# A nanobody against the helix and strand of a Streptomyces hydrolase

An aspartate on a helix of the target, an alpha/beta fold hydrolase from Streptomyces, is the most distinctive residue of this site, with side chains from different loops of the starting nanobody gathered around it. All structures and outcomes here are computed rather than measured, with effects on binding inferred from modelled complexes.

Target sequence: MAALELSIWASLGRTAPGGELIETMVAENAVRRIAAESLLAHFPDRDAASRLREIAVPVLVVHGDQDHPEIAAIADRLVADLPDAHGVVVPAADHYLPLRSPERLVDLLLGHLA

Starting binder: QVQLQESGGGLVQAGGSLRLSCAASGRTSDLYAMGWFRQAPGKEREFVAAIILRSGSTKYVDSVKGRFTISRDNSKNTVYLEMNSLKPEDTAVYYCGAIDPYYYHLRDEKYYDYWGQGTQVTVSS

Co-folded model of the target and the binder:
Amino acid sequence: MAALELSIWASLGRTAPGGELIETMVAENAVRRIAAESLLAHFPDRDAASRLREIAVPVLVVHGDQDHPEIAAIADRLVADLPDAHGVVVPAADHYLPLRSPERLVDLLLGHLA
Amino acid sequence: QVQLQESGGGLVQAGGSLRLSCAASGRTSDLYAMGWFRQAPGKEREFVAAIILRSGSTKYVDSVKGRFTISRDNSKNTVYLEMNSLKPEDTAVYYCGAIDPYYYHLRDEKYYDYWGQGTQVTVSS
Repeated sequence: MAALELSIWASLGRTAPGGELIETMVAENAVRRIAAESLLAHFPDRDAASRLREIAVPVLVVHGDQDHPEIAAIADRLVADLPDAHGVVVPAADHYLPLRSPERLVDLLLGHLA
Repeated sequence: QVQLQESGGGLVQAGGSLRLSCAASGRTSDLYAMGWFRQAPGKEREFVAAIILRSGSTKYVDSVKGRFTISRDNSKNTVYLEMNSLKPEDTAVYYCGAIDPYYYHLRDEKYYDYWGQGTQVTVSS
């Protein structure tokens, strides 16, 4: 289970920046799921994707260029449908971008908030 | 590294139609999006429409929704703007722009890395 999750979402592997922390985090989460204090998932009645035009503030959409292709598709949808969004693709980052490139992410956030 | 060539502009009567084309050449495989902006005399350049090349997702300025359609042909590295029900206020130089994949905002001209020379559209009343 943890190995499959890593192969799908941490495609850059353990040797890329943040890899040991990512493996530790995934292993800890797998133990929590086995311990079975599972959340009863509750899905909202209203589809948030149909309400993107209600978000009037500037939005920054960030994803890695090594992330799953479905994440890139979601980013495209957000940039196209949100009233005021810009996108950033971070090179050499997968789904665990905050752990792969923390300093780059901080710079992007600070630039967005300025 | 990327060159953009617009075509299809001209003179048309109000209510008429035109189809603009923008062909990209050079290092086009990395482009994220292409779009159209327009500039009337004495005014700032304004966003018209854009399309994300990989997904086909589109965005339009409100004043052209329902009248203009942006489309793509990735095999020809070309984007089209089909303009219907044209009005005199659509008169402008239309510019094609393209965005690299790393920093993009579909409506904001500052994020467009490449620009064509422009093609004149004139709508007579």

Numbering is sequential along each chain and follows no antibody scheme. The aspartate, target Asp76, meets binder Tyr32 in CDR1 and Ile52, Arg54 and Ser55 in CDR2. Beside it, CDR3 pairs with a target strand through backbone hydrogen bonds to Gly87 and Val89. Each trial makes replacements in the parent, the best binder so far, and is compared with it.

## Polar contacts and the paired strand

Trial 1 puts alanine in place of Tyr32, serine in place of Ala33, phenylalanine in place of Arg54 and asparagine in place of His105, and is predicted to be strongly deleterious. In the parent, Tyr32 hydrogen-bonds to target Asp76, Arg54 forms a salt bridge with it, and His105 bonds to target Asp84 and Ala85. The variant cannot be placed reliably, so the loss of partners for the Asp76 carboxylate is only a plausible cause.

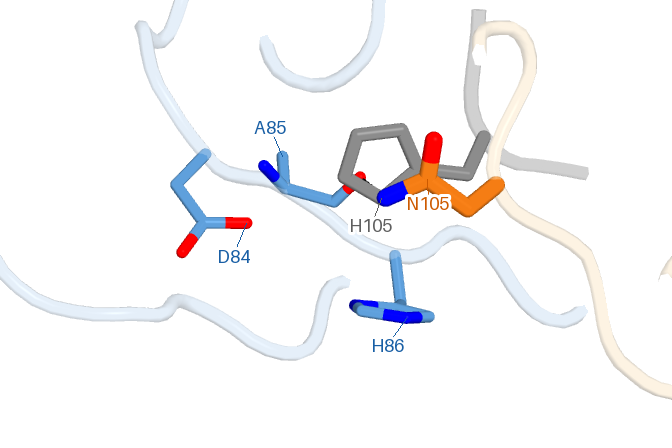
Asparagine (new, orange) in place of binder His105 (old, gray), with target Asp84, Ala85 and His86 (blue). Dashes in these pictures mark polar contacts in a single prediction; the description keeps to bonds found in a majority of the models.

In trial 2, phenylalanine in place of Tyr102, arginine in place of Tyr104 and tyrosine in place of Leu106 are strongly disfavored by the calculation. Binder Tyr104 and Leu106 originally cover target Val79. A charge or extra bulk may suit this nonpolar patch poorly, although the new geometry is uncertain.

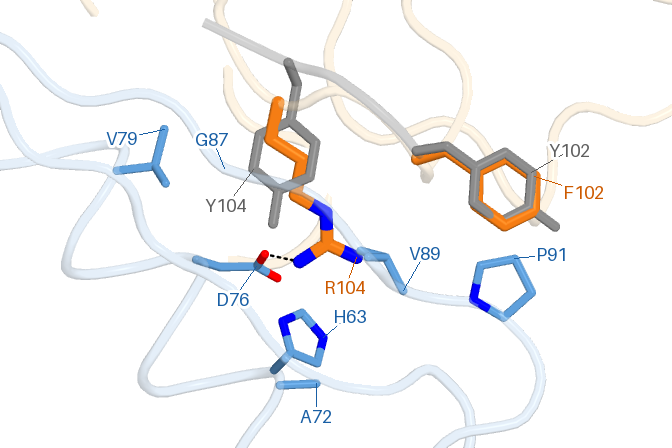
Arginine in place of Tyr104 and phenylalanine in place of Tyr102, with target Val79, Gly87 and Val89.

Trial 3, with asparagine in place of Ser55, alanine in place of Ser57 and asparagine in place of Tyr102, is predicted to be deleterious. The parent's serines lie by target Asp76 and Ala80, and its tyrosine rests on target Val89 and Pro91. No dependable complex emerges to show which change matters.

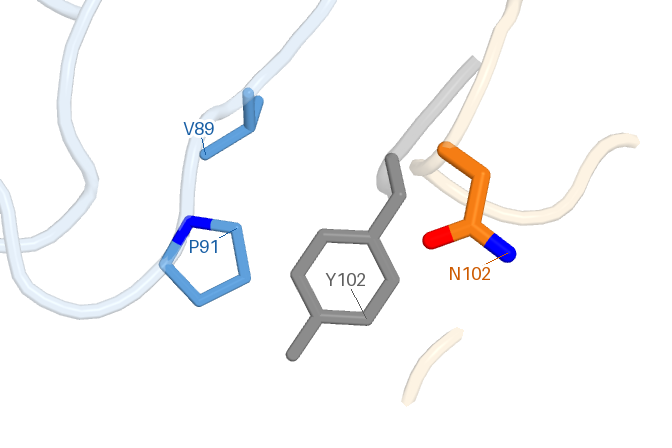
Asparagine in place of Tyr102, with target Val89 and Pro91.

The calculation strongly disfavors nothing in isolation here, but rather a combination: trial 4 has aspartate in place of Ile52, tyrosine in place of Arg54 and asparagine in place of His105. It removes the salt bridge to target Asp76 and sets an acid where isoleucine touched that carboxylate. Repulsion is a reasonable inference, though the variant's placement is unresolved.

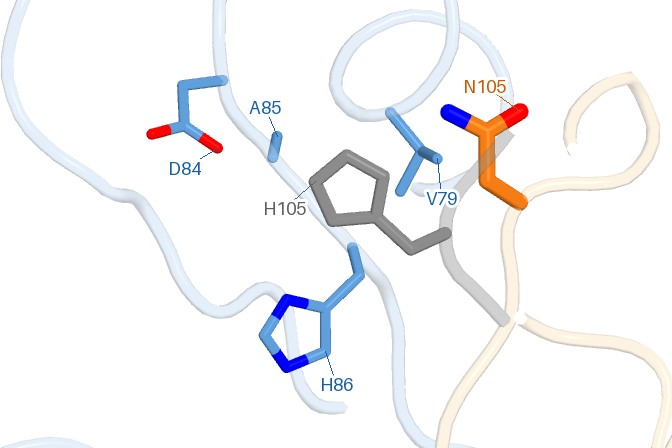
Asparagine in place of His105, with target Val79, Asp84, Ala85 and His86.

## The helix face and target His86

Trial 5 introduces phenylalanine in place of Ile52 and leucine in place of Pro101, and is predicted to be beneficial. Isoleucine touched only target Asp76, whereas the ring also reaches Val79, probably covering the helix better. Leu101 has no stable contact, where proline grazed target Val89. Binder Tyr32 shifts its packing from target Asp76 to Val89, and the CDR2 serines gain helix contacts as Tyr104 and Leu106 lose some. Both replacements are carried forward.

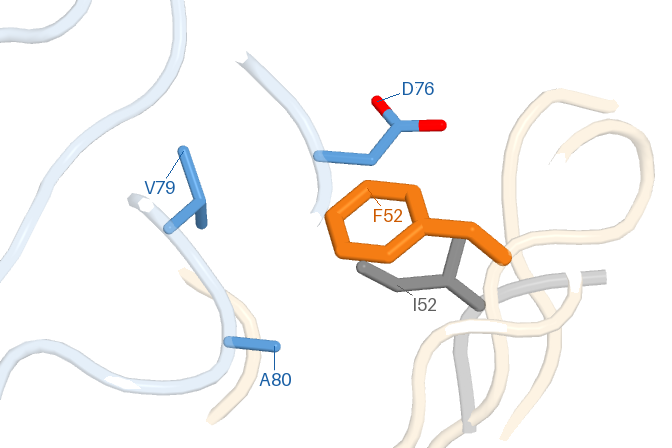
Phenylalanine in place of Ile52, with target Asp76, Val79 and Ala80.

In trial 6, arginine in place of Thr58 and threonine in place of Tyr103 are predicted to be highly deleterious. Thr58 only brushes target Ala80 in the parent, while Tyr103 covers target His86 and Val88. A small polar residue may cover that surface poorly, but without a reliable model the arginine is equally suspect.

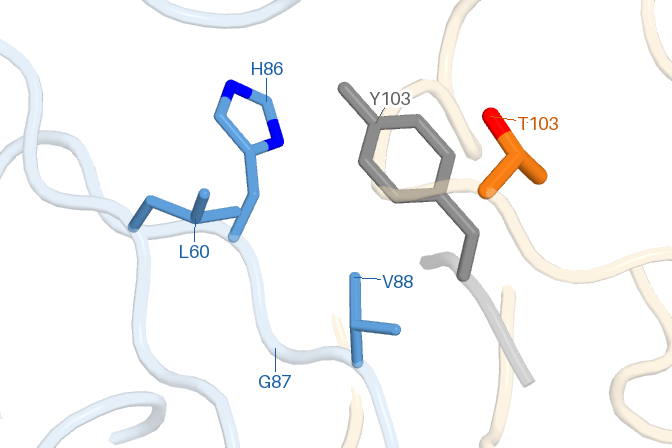
Threonine in place of Tyr103, with target His86, Gly87 and Val88.

Trial 7 combines proline in place of Ser57, asparagine in place of His105 and phenylalanine in place of Tyr111, and the calculation favors it. Proline keeps the contact with target Asp76, adds Arg77 and may stiffen CDR2. Asn105 preserves the hydrogen bonds to target Asp84 and the Ala85 backbone, while Phe111 gives up a hydrogen bond to target His86 but still lies against it. This becomes the parent, suggesting that Asn105 alone does not explain trials 1 and 4.

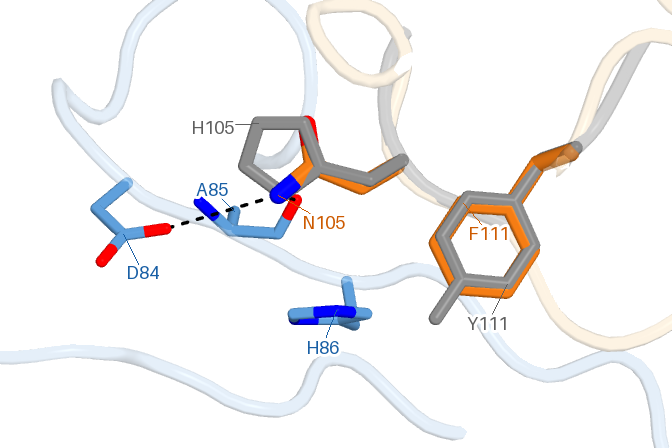
Asparagine in place of His105 and phenylalanine in place of Tyr111, with target Asp84, Ala85 and His86.

Glycine in place of Tyr32, glutamine in place of Asn105 and histidine in place of Phe111 make up trial 8, which is disfavored. Glycine loses target Asp76 and Val89, the longer amide keeps Asp84 but misses the Ala85 backbone, and histidine scarcely reaches His86. Any of these losses could contribute.

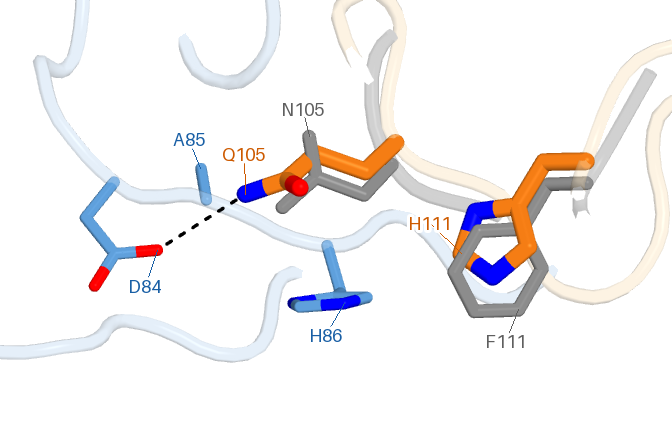
Glutamine in place of Asn105 and histidine in place of Phe111, with target Asp84, Ala85 and His86.

## CDR2 along the helix

Trial 9 places alanine in place of Ser55, leucine in place of Pro57 and methionine in place of Asn105, with a strongly deleterious predicted effect. The new side chains cannot reproduce the parent's hydrogen bonds from Ser55 to target Asp76 or from Asn105 to target Asp84 and Ala85. That may be the cost, though the complex is poorly defined.

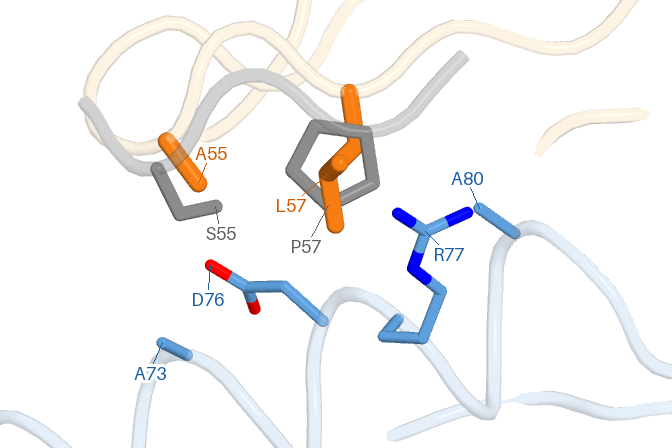
Leucine in place of Pro57 and alanine in place of Ser55, with target Ala73, Asp76 and Arg77.

With arginine in place of Pro57 and phenylalanine in place of Tyr102, trial 10 is heavily disfavored. Proline sits against target Arg77, so arginine could bring like charges together, whereas phenylalanine could in principle keep the backbone bond to target Val89. No trustworthy structure confirms either inference.

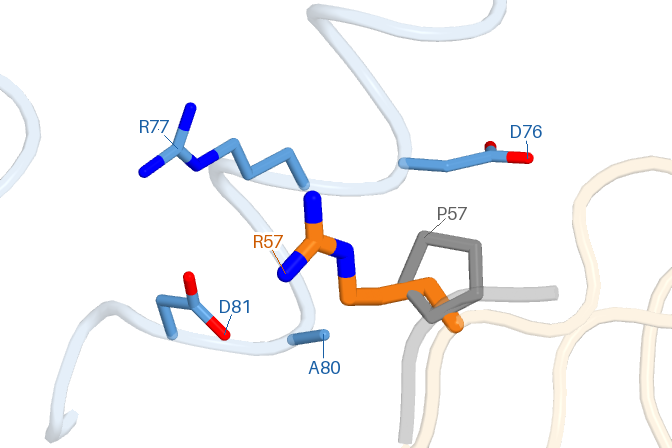
Arginine in place of Pro57, with target Asp76, Arg77, Ala80 and Asp81.

Trial 11, arginine in place of Tyr32 with phenylalanine in place of Lys59, is predicted to be strongly deleterious. The new residues still touch target Val89 and Ala80, respectively. However, tyrosine's hydrogen bond to target Asp76 disappears, as do lysine's to the backbone of Ala80 and Leu82. Packing apparently cannot substitute for these polar contacts.

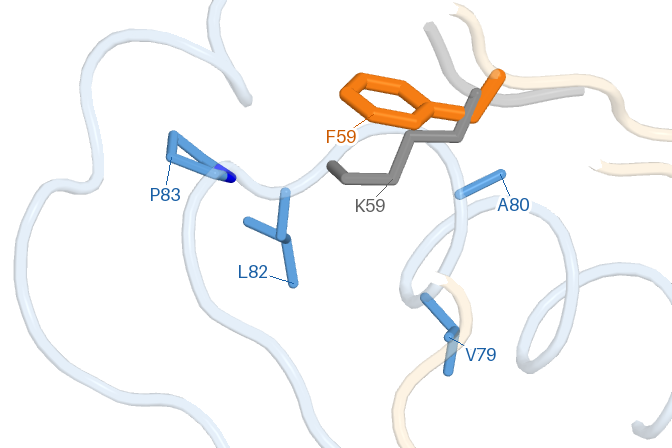
Phenylalanine in place of Lys59, with target Val79, Ala80, Leu82 and Pro83.

## CDR3 along the strand

In trial 12, glycine in place of Tyr102 and leucine in place of Tyr103 are predicted to be neutral. Glycine keeps the backbone bond to target Val89, which needs no side chain, and leucine retains target His86 but loses Val88. Binder Tyr32 gains a hydrogen bond to target His63 and binder Tyr104 regains target Val79, perhaps offsetting the lost packing. The parent is unchanged.

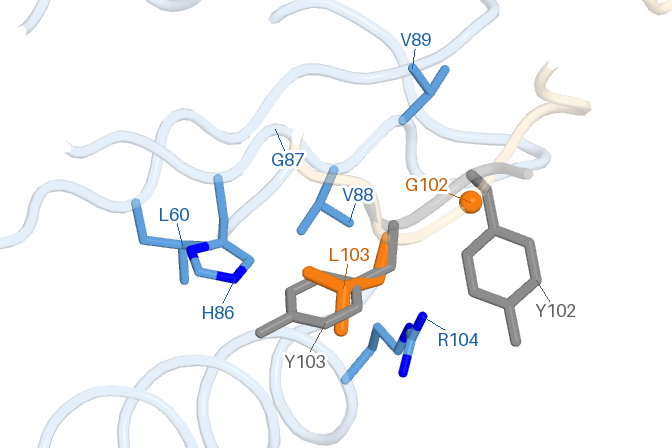
Leucine in place of Tyr103 and glycine in place of Tyr102, with target His86, Val88 and Val89.

Trial 13 pairs tryptophan in place of Tyr103 with asparagine in place of Phe111, and the calculation strongly disfavors it. Both original rings lie against target His86. Tryptophan may crowd the strand while asparagine leaves the histidine uncovered, but the model is too uncertain to tell.

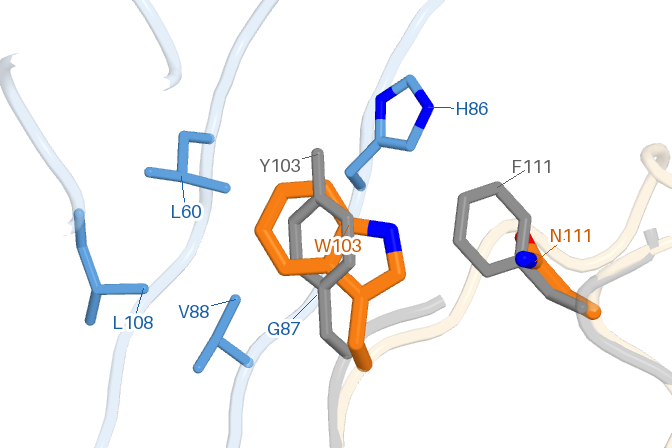
Tryptophan in place of Tyr103 and asparagine in place of Phe111, with target His86 and Val88.

Trial 14 brings proline in place of Leu101, glycine in place of Tyr102, valine in place of Tyr103 and tyrosine in place of Lys110, and is predicted to be beneficial. The restored proline now meets target Val89, glycine keeps its backbone bond, and valine, a good strand former, holds target Val88 while releasing His86. Binder position 110 has no stable contact before or after. Tyr32 and Tyr104 make the same gains as in trial 12, so the packing of Pro101 and Val103 may be the difference. All four replacements enter the parent.

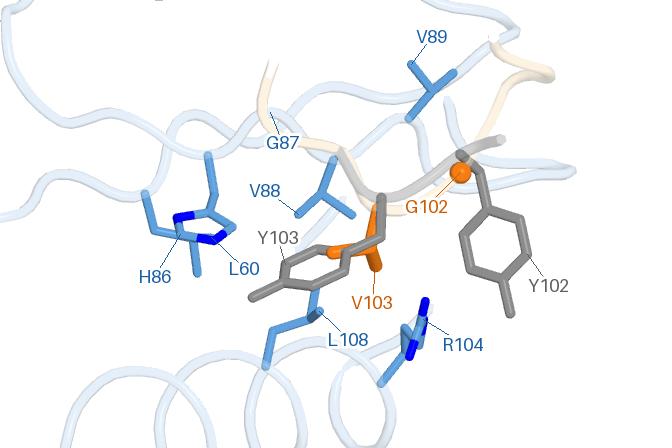
Valine in place of Tyr103 and glycine in place of Tyr102, with target His86, Val88 and Val89.

## The periphery and the aromatic center

Serine in place of Asp30 and asparagine in place of Asp113, in trial 15, are predicted to be neutral and are not retained. Neither position engages the target steadily in either form, so these charges seem to matter little.

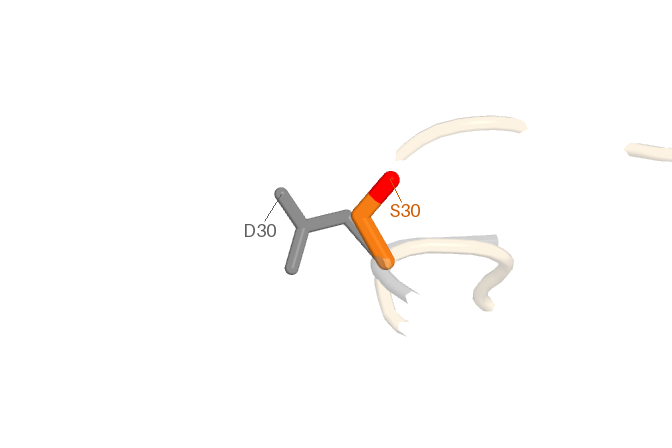
Serine in place of Asp30, with no target residue near enough to draw.

Trial 16 has glycine in place of Tyr32, isoleucine in place of Phe52, aspartate in place of Tyr104 and tyrosine in place of Phe111, and is strongly disfavored. Binder position 32 loses its contacts, and positions 52 and 104 both release target Val79. Aspartate bonds to target His86 and binder Arg54 recovers its salt bridge with target Asp76, but these gains apparently cannot replace the rings.

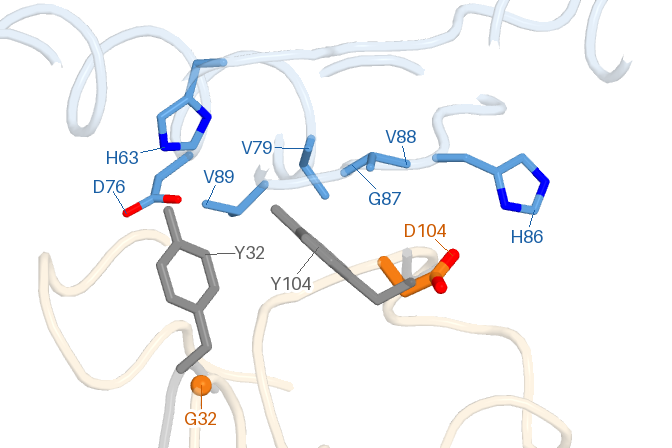
Aspartate in place of Tyr104 and glycine in place of Tyr32, with target His63, Asp76, Val79 and His86.

For trial 17, leucine in place of Tyr32, asparagine in place of Phe52, histidine in place of Gly102 and leucine in place of Phe111 are predicted to be highly deleterious. The leucines only graze target Val89 and His86, and tyrosine's bonds to target His63 and Asp76 vanish. Asparagine bonds to target Asp76 but leaves Val79. Since histidine maintains the backbone pairing, lost side-chain contacts are the likelier cause.

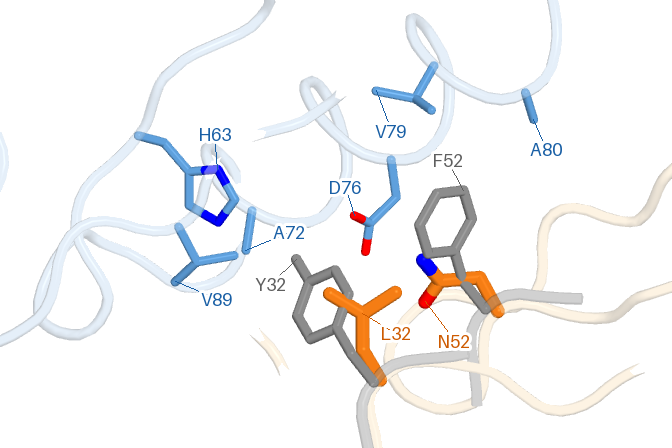
Leucine in place of Tyr32 and asparagine in place of Phe52, with target His63, Asp76, Val79 and Val89.

Trial 18 sets arginine in place of Phe52, aspartate in place of Pro57, tyrosine in place of Thr58 and phenylalanine in place of Tyr104, and is heavily disfavored. Charges replace nonpolar groups that covered target Asp76, Arg77 and Val79, possibly spoiling the helix fit. No credible placement results, and the effect of removing the Tyr104 hydroxyl cannot be separated.

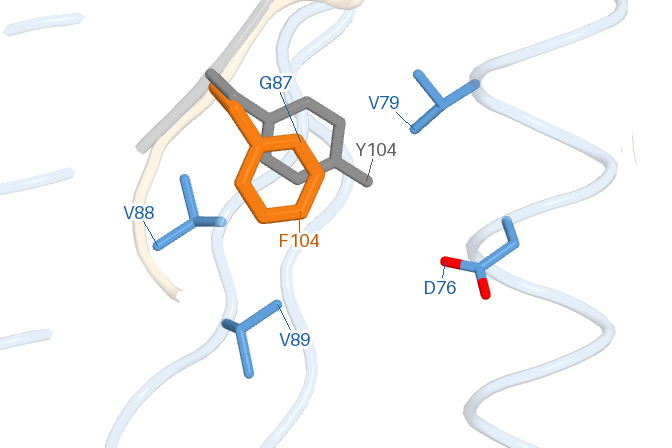
Phenylalanine in place of Tyr104, laid onto the parent's pose, with target Asp76, Val79 and Gly87.

In trial 19, methionine in place of Phe52 and aspartate in place of Tyr104 are predicted to be strongly deleterious. Methionine keeps phenylalanine's partners. Aspartate retains the backbone bond to target Gly87 but loses the packing against Val79 and Gly87, and binder Tyr32 parts from target His63 and Asp76. The rings may therefore support one another as a cluster.

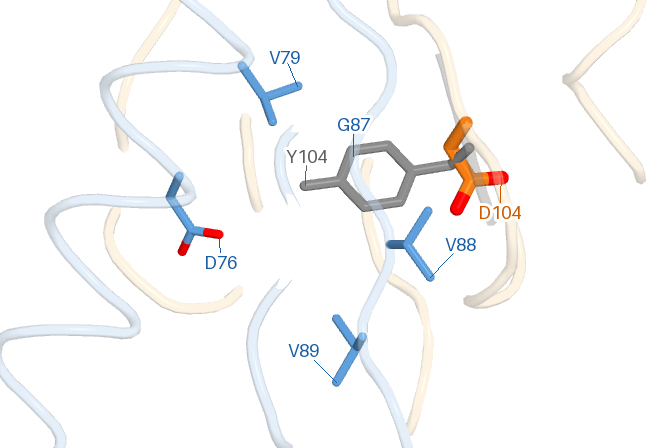
Aspartate in place of Tyr104, with target Asp76, Val79 and Gly87.

## The interface as a whole

The best design is that of trial 14, which the calculation favors greatly over the start. It carries the replacements Phe52, Pro57, Gly102, Val103, Asn105, Tyr110 and Phe111, and its interface is predicted with moderate confidence.

Final binder: QVQLQESGGGLVQAGGSLRLSCAASGRTSDLYAMGWFRQAPGKEREFVAAIFLRSGPTKYVDSVKGRFTISRDNSKNTVYLEMNSLKPEDTAVYYCGAIDPGVYNLRDEYFYDYWGQGTQVTVSS

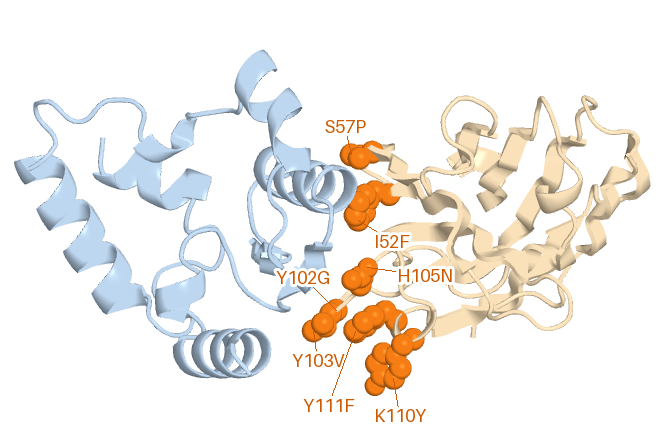
The final complex, with the target pale blue, the binder pale orange and side chains that differ from the start as orange spheres.

The predictions favor an aromatic center in the binder: Tyr32 hydrogen-bonding to target His63 and Asp76, with Phe52 and Tyr104 over target Val79. Along the helix they favor a small hydroxyl at binder position 55, proline at 57 and lysine at 59 to meet backbone carbonyls. Along the strand, they favor backbone pairing through binder positions 102 and 104, compact residues at 101 to 103, a short hydrogen-bonding side chain at 105 and a phenyl ring at 111 against target His86.

Because the replacements come in groups, these preferences remain inferences. The calculations argue against charges at binder positions 52, 57 and 104, against removing the hydrogen bonds of Tyr32 and Lys59, and against trading aromatic packing for a salt bridge to target Asp76.